# Nanobody substitutions against a Corynebacterium antitoxin

Target, a ribbon-helix-helix antitoxin protein from Corynebacterium: MMDYPVSEASLVKACTALYGDDSKVDEYRQTVRGAFNQLVATGMNETVAREVVQAQYIDEVVEGERQRRAHEDRLATITPIPVPDDPDEYDAILEQGMREMNGDGECETEEEFQIRYKNFF

Starting nanobody: ELQLVESGGGLVQAGGSLTVSCAASGFTFRIYWIGWSRQAPGKERELVAMIDKYGSIYYADTVEGRFTISRDNAKNTLYLQMNSLKPEDTAMYYCVALARESGIPGTPLDIYWGQGTQVTVSG

The site is mostly helical. Target Leu39, Thr42 and Met44 form a largely nonpolar patch that meets the binder's CDR loops and framework, while target Gln56, Tyr57 and Glu60 offer polar partners. Numbering is sequential along each chain, not an antibody scheme.

All structures and effects on binding are computed, not measured. Each candidate is built on and compared with the baseline, the best design so far.

## G106K

Problem: What does lysine do at this CDR3 position?

Solution: Computed binding goes down. Binder Gly106 lies close to target Leu18, Tyr28 and Val61, possibly leaving little room for a long, charged side chain. The candidate cannot be placed reliably.

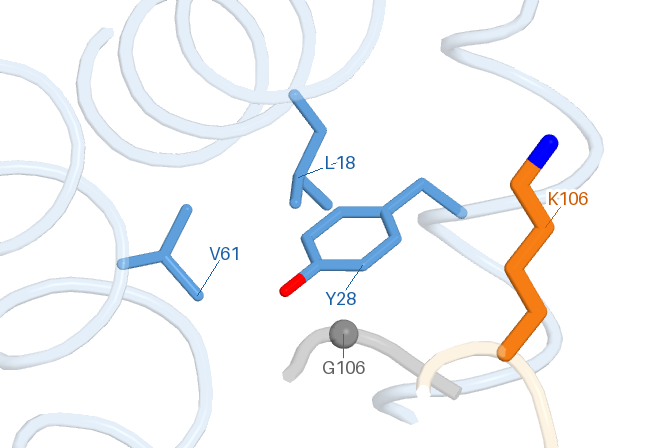
G106K overlaid on the earlier pose, with the old residue gray, the new orange, and target Leu18, Tyr28 and Val61 blue. In every panel, a dashed line is a polar contact in that particular model; the description keeps to bonds found in a majority of the models.

## L98D

Problem: How does aspartate compare with leucine in CDR3?

Solution: Predicted affinity is much higher, and this becomes the baseline. Binder Leu98 rested against target Leu39, whereas aspartate only grazes target Gln56. Binder Leu109 shifts its packing from target Tyr57 to Ala35, Gln38 and Leu39, suggesting that the loop settles more favorably.

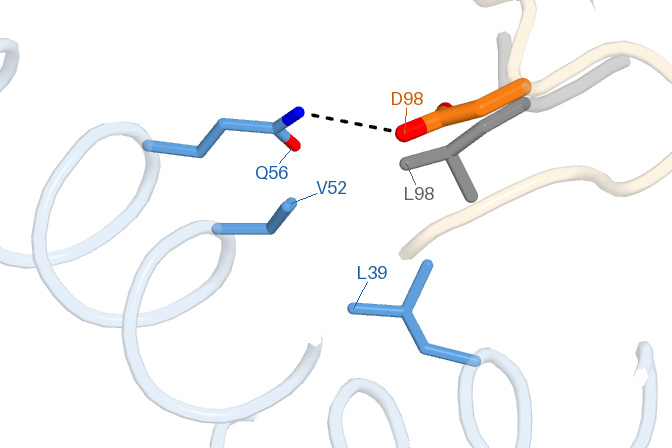
L98D beside target Leu39, Val52 and Gln56.

## M50G and G106F

Problem: What follows from glycine in CDR2 and phenylalanine in CDR3?

Solution: The predicted loss is large, with no dependable pose. Glycine removes the side chain that met target Met44, and phenylalanine may crowd the surface near target Leu18. Either could be responsible.

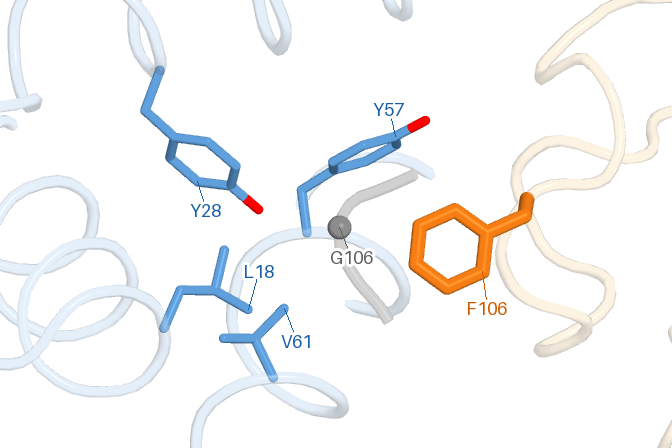
G106F overlaid on the earlier pose, near target Leu18, Tyr28, Tyr57 and Val61.

## W33M

Problem: How does methionine fare in CDR1?

Solution: The modelled interaction gets much weaker, and the binder's placement is uncertain. Its Trp33 spans target Leu39, Thr42 and Met44, which a thin, flexible chain probably covers less well.

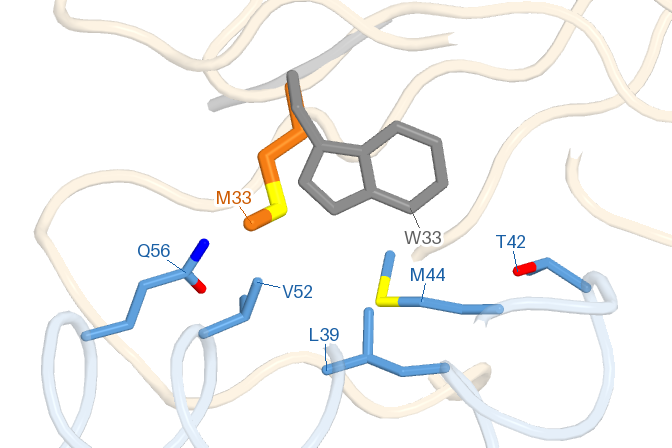
W33M overlaid on the earlier pose, near target Leu39, Thr42 and Met44.

## I111R

Problem: What happens with arginine late in CDR3?

Solution: Computed binding drops sharply. Binder Ile111 lies against target Thr42, whose methyl group may favor a nonpolar neighbor. No trustworthy pose shows where arginine goes.

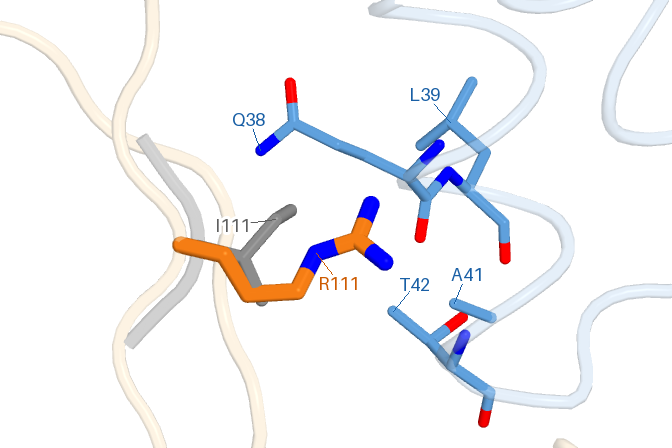
I111R overlaid on the earlier pose, near target Gln38, Leu39, Ala41 and Thr42.

## L109S and I111H

Problem: How do two polar residues fare in CDR3?

Solution: They are predicted to impair binding greatly. Serine hydrogen-bonds to target Tyr57 but gives up leucine's packing, while histidine meets target Gln38 and Leu39 instead of Thr42. Binder Met50 also leaves target Met44. Reduced nonpolar contact is a plausible cause.

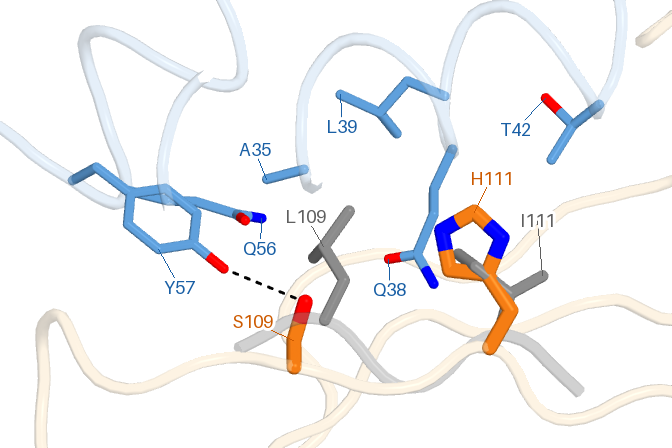
L109S and I111H among target Gln38, Leu39, Thr42 and Tyr57.

## I111T

Problem: What does threonine do in place of this isoleucine?

Solution: Predicted affinity is lower. The shorter side chain only brushes target Gln38 and Thr42, and hydrogen bonds to target Gln56, Tyr57 and Glu60 disappear elsewhere. Isoleucine's bulk may help seat the loop.

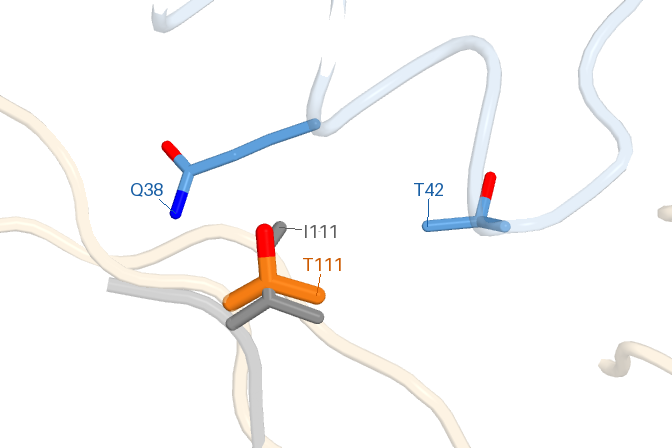
I111T beside target Gln38 and Thr42.

## Y32N and L109F

Problem: What comes of asparagine in CDR1 with phenylalanine in CDR3?

Solution: Computed binding is about the same, so the baseline stays. Phenylalanine extends its packing to target Val52, Gln56 and Tyr57, but asparagine nearly loses Gln56, and binder Tyr54 loses its hydrogen bond to target Glu60. The effects may cancel.

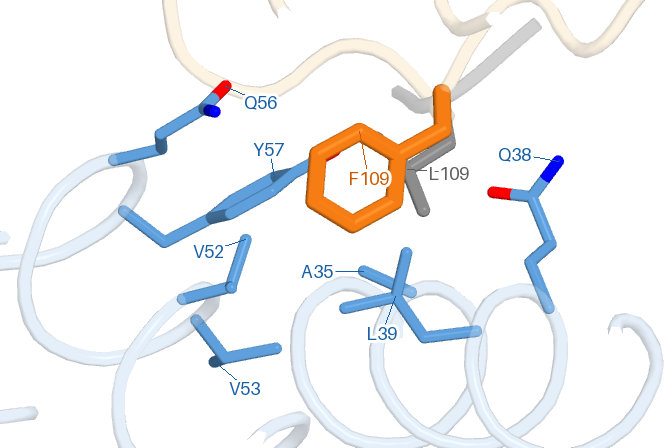
L109F among target Ala35, Gln38, Leu39, Val52, Gln56 and Tyr57.

## L109Y and D110N

Problem: How do adjacent tyrosine and asparagine fare in CDR3?

Solution: The modelled interaction gets stronger, and both substitutions enter the baseline. Tyrosine trades packing on target Ala35, Gln38 and Leu39 for Gln56 and Tyr57, keeps the backbone bond to Tyr57, and hydrogen-bonds to Glu60. Binder Arg100 gains a salt bridge to target Glu60, although some other hydrogen bonds are lost. Binder position 110 makes no lasting contact before or after, but removing its negative charge could matter, so neither substitution earns sole credit.

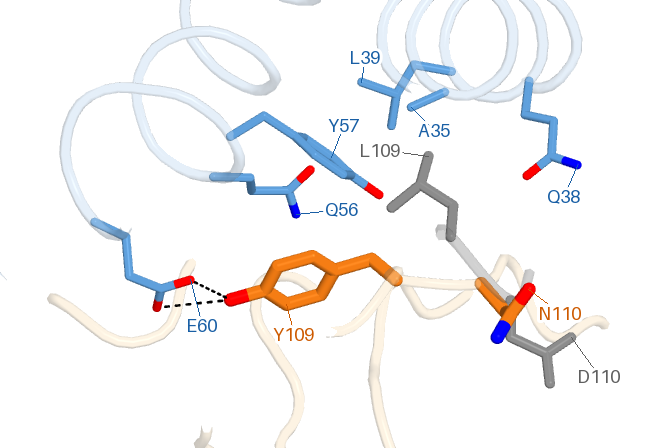
L109Y and D110N with target Leu39, Gln56, Tyr57 and Glu60.

## V96N

Problem: What does asparagine do at the base of CDR3?

Solution: It brings a predicted loss. Both side chains merely skim target Thr42, so direct contacts explain little. Elsewhere, binder Trp33 loses target Thr42, and binder Pro105 loses target Glu60.

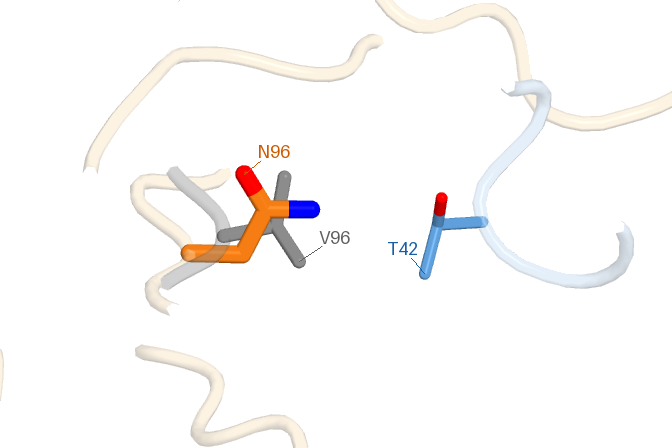
V96N beside target Thr42.

## P105W

Problem: How does tryptophan compare with proline in CDR3?

Solution: Predicted affinity holds about level, and proline stays. Proline lies against target Glu60 and Val61, while tryptophan reaches target Leu18, Val61, Gly64 and Arg68. The wider footprint brings no evident benefit.

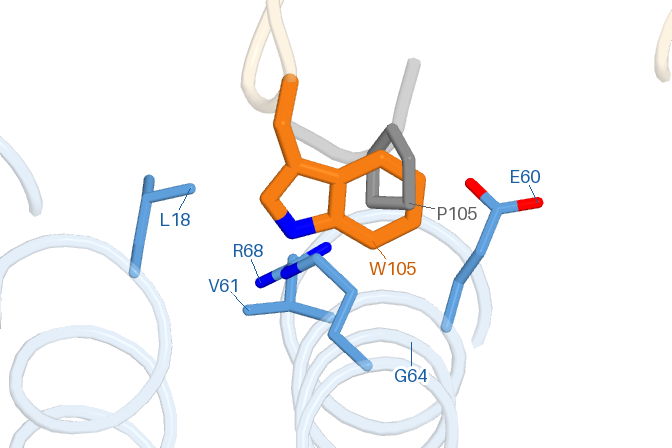
P105W with the old binder overlaid on the new pose, near target Leu18, Glu60, Val61, Gly64 and Arg68.

## R100Y and P108V

Problem: What follows from tyrosine and valine in CDR3?

Solution: The modelled interaction is essentially unchanged, and neither is kept. Tyrosine forfeits the salt bridge to target Glu60, and valine, like proline, hardly meets the target. New hydrogen bonds from binder Tyr32 and Tyr54 to that glutamate may compensate.

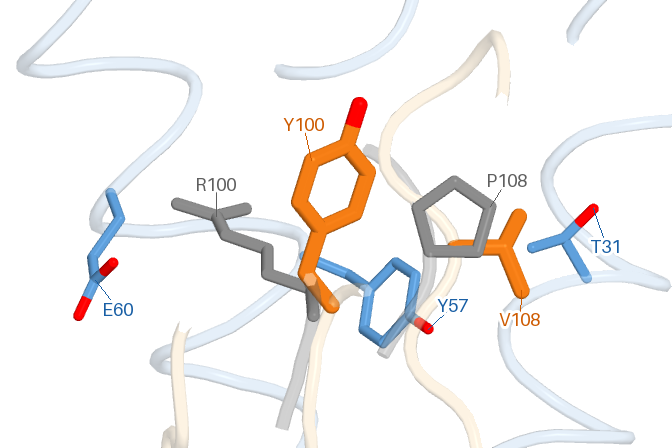
R100Y and P108V with target Thr31, Tyr57 and Glu60.

## Y32N and W33F

Problem: How do two smaller CDR1 residues fare?

Solution: Computed binding goes down. Asparagine keeps target Gln56 but loses Val52, and phenylalanine keeps target Leu39 and Met44 but loses Thr42. New backbone hydrogen bonds elsewhere apparently do not make up for the reduced coverage.

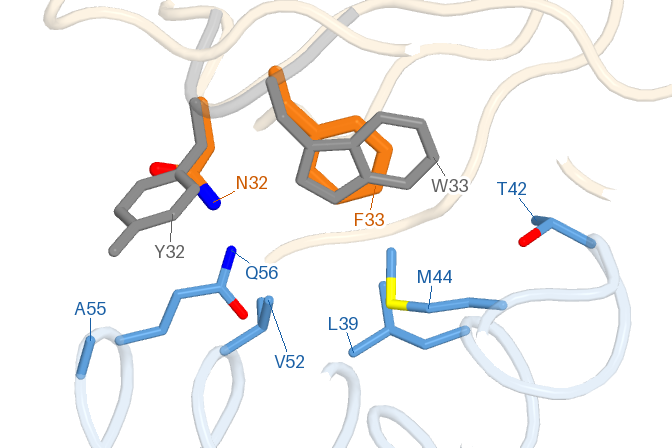
Y32N and W33F among target Leu39, Thr42, Met44, Val52 and Gln56.

## I111R with Tyr109 and Asn110

Problem: What does this arginine do on the current baseline?

Solution: It is predicted to impair binding. Arginine retains target Thr42 and adds Gln38, but binder Trp33 and Pro105 lose contact with target Thr42 and Glu60, respectively. Its length or charge may disturb the fit.

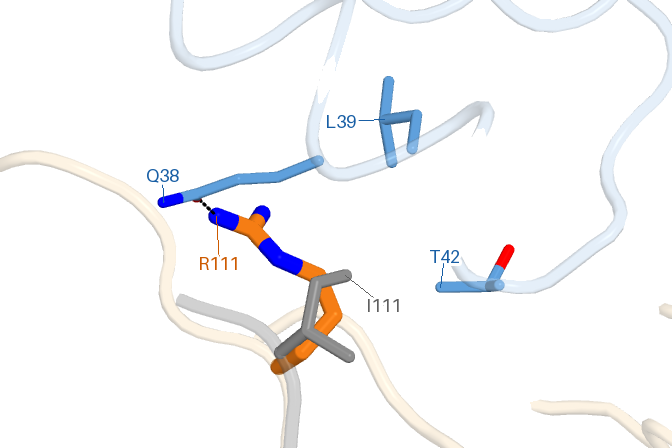
I111R beside target Gln38, Leu39 and Thr42.

## I111L

Problem: How does leucine fare at the same position?

Solution: Predicted affinity barely moves, so isoleucine remains. Leucine meets target Gln38 and Thr42, with the same losses elsewhere as arginine. Contacts do not separate the two, which suggests that nonpolar character matters.

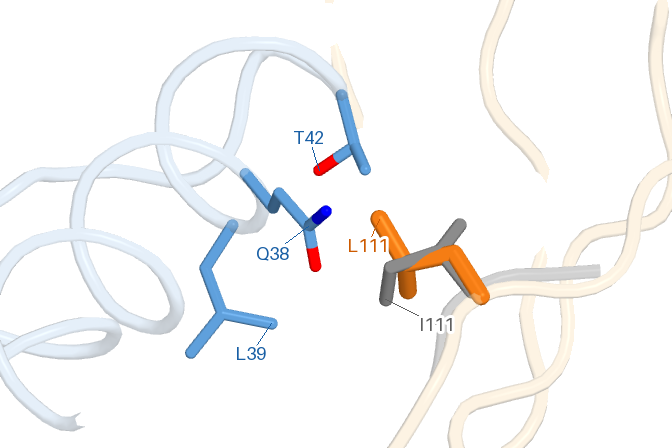
I111L beside target Gln38, Leu39 and Thr42.

## Y32L and D98H

Problem: What comes of leucine in CDR1 with histidine in CDR3?

Solution: The modelled interaction gets far weaker. Leucine keeps target Gln56 but loses Val52. Histidine preserves the hydrogen bond that aspartate makes to target Gln56 in this baseline and adds packing on target Leu39. Bulk at binder position 98 may be unfavorable, as with the original leucine, but the pair leaves the cause unresolved.

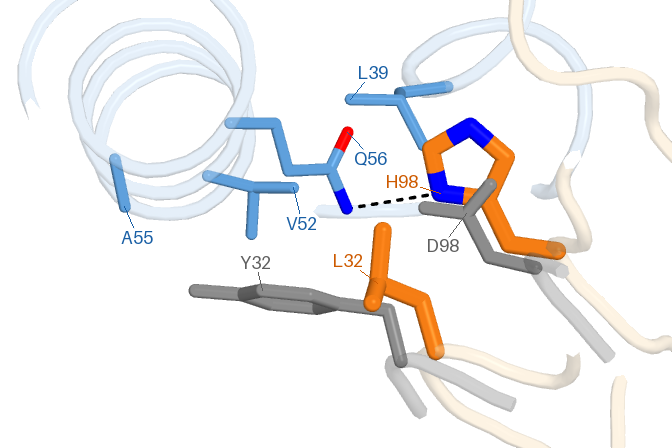
Y32L and D98H among target Leu39, Val52, Ala55 and Gln56.

## The resulting design

The best design carries L98D, L109Y and D110N: ELQLVESGGGLVQAGGSLTVSCAASGFTFRIYWIGWSRQAPGKERELVAMIDKYGSIYYADTVEGRFTISRDNAKNTLYLQMNSLKPEDTAMYYCVADARESGIPGTPYNIYWGQGTQVTVSG

Its predicted affinity is much higher than the starting nanobody's, and its interface is modelled with moderate confidence.

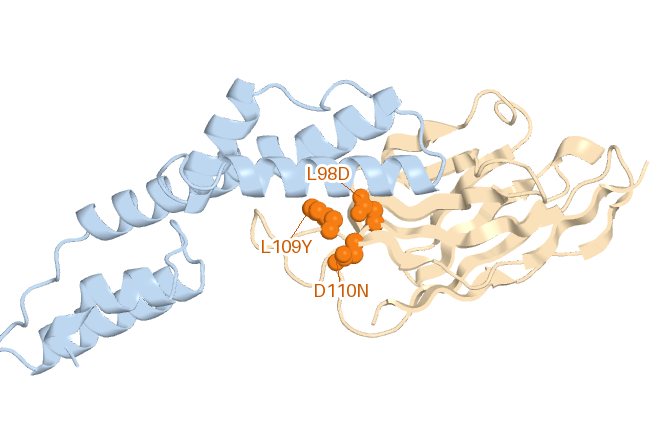
The final complex, with the target pale blue, the binder pale orange and the substituted side chains as orange spheres.

## What this target wants

The predictions favor nonpolar cover over target Leu39, Thr42 and Met44, with a broad tryptophan at binder position 33 and isoleucine or leucine at 111. Framework contacts surround this patch, though no candidate tests them.

Around target Gln56, Tyr57 and Glu60, they favor aspartate at binder position 98 and tyrosine at 109, the latter tested only alongside Asn110. Binder positions 100, 105 and 108 appear more tolerant.

The predictions argue against shrinking binder Trp33, placing polar or charged residues at 111, or putting asparagine at 96. Extra bulk at binder positions 98 and 106 is probably also best avoided.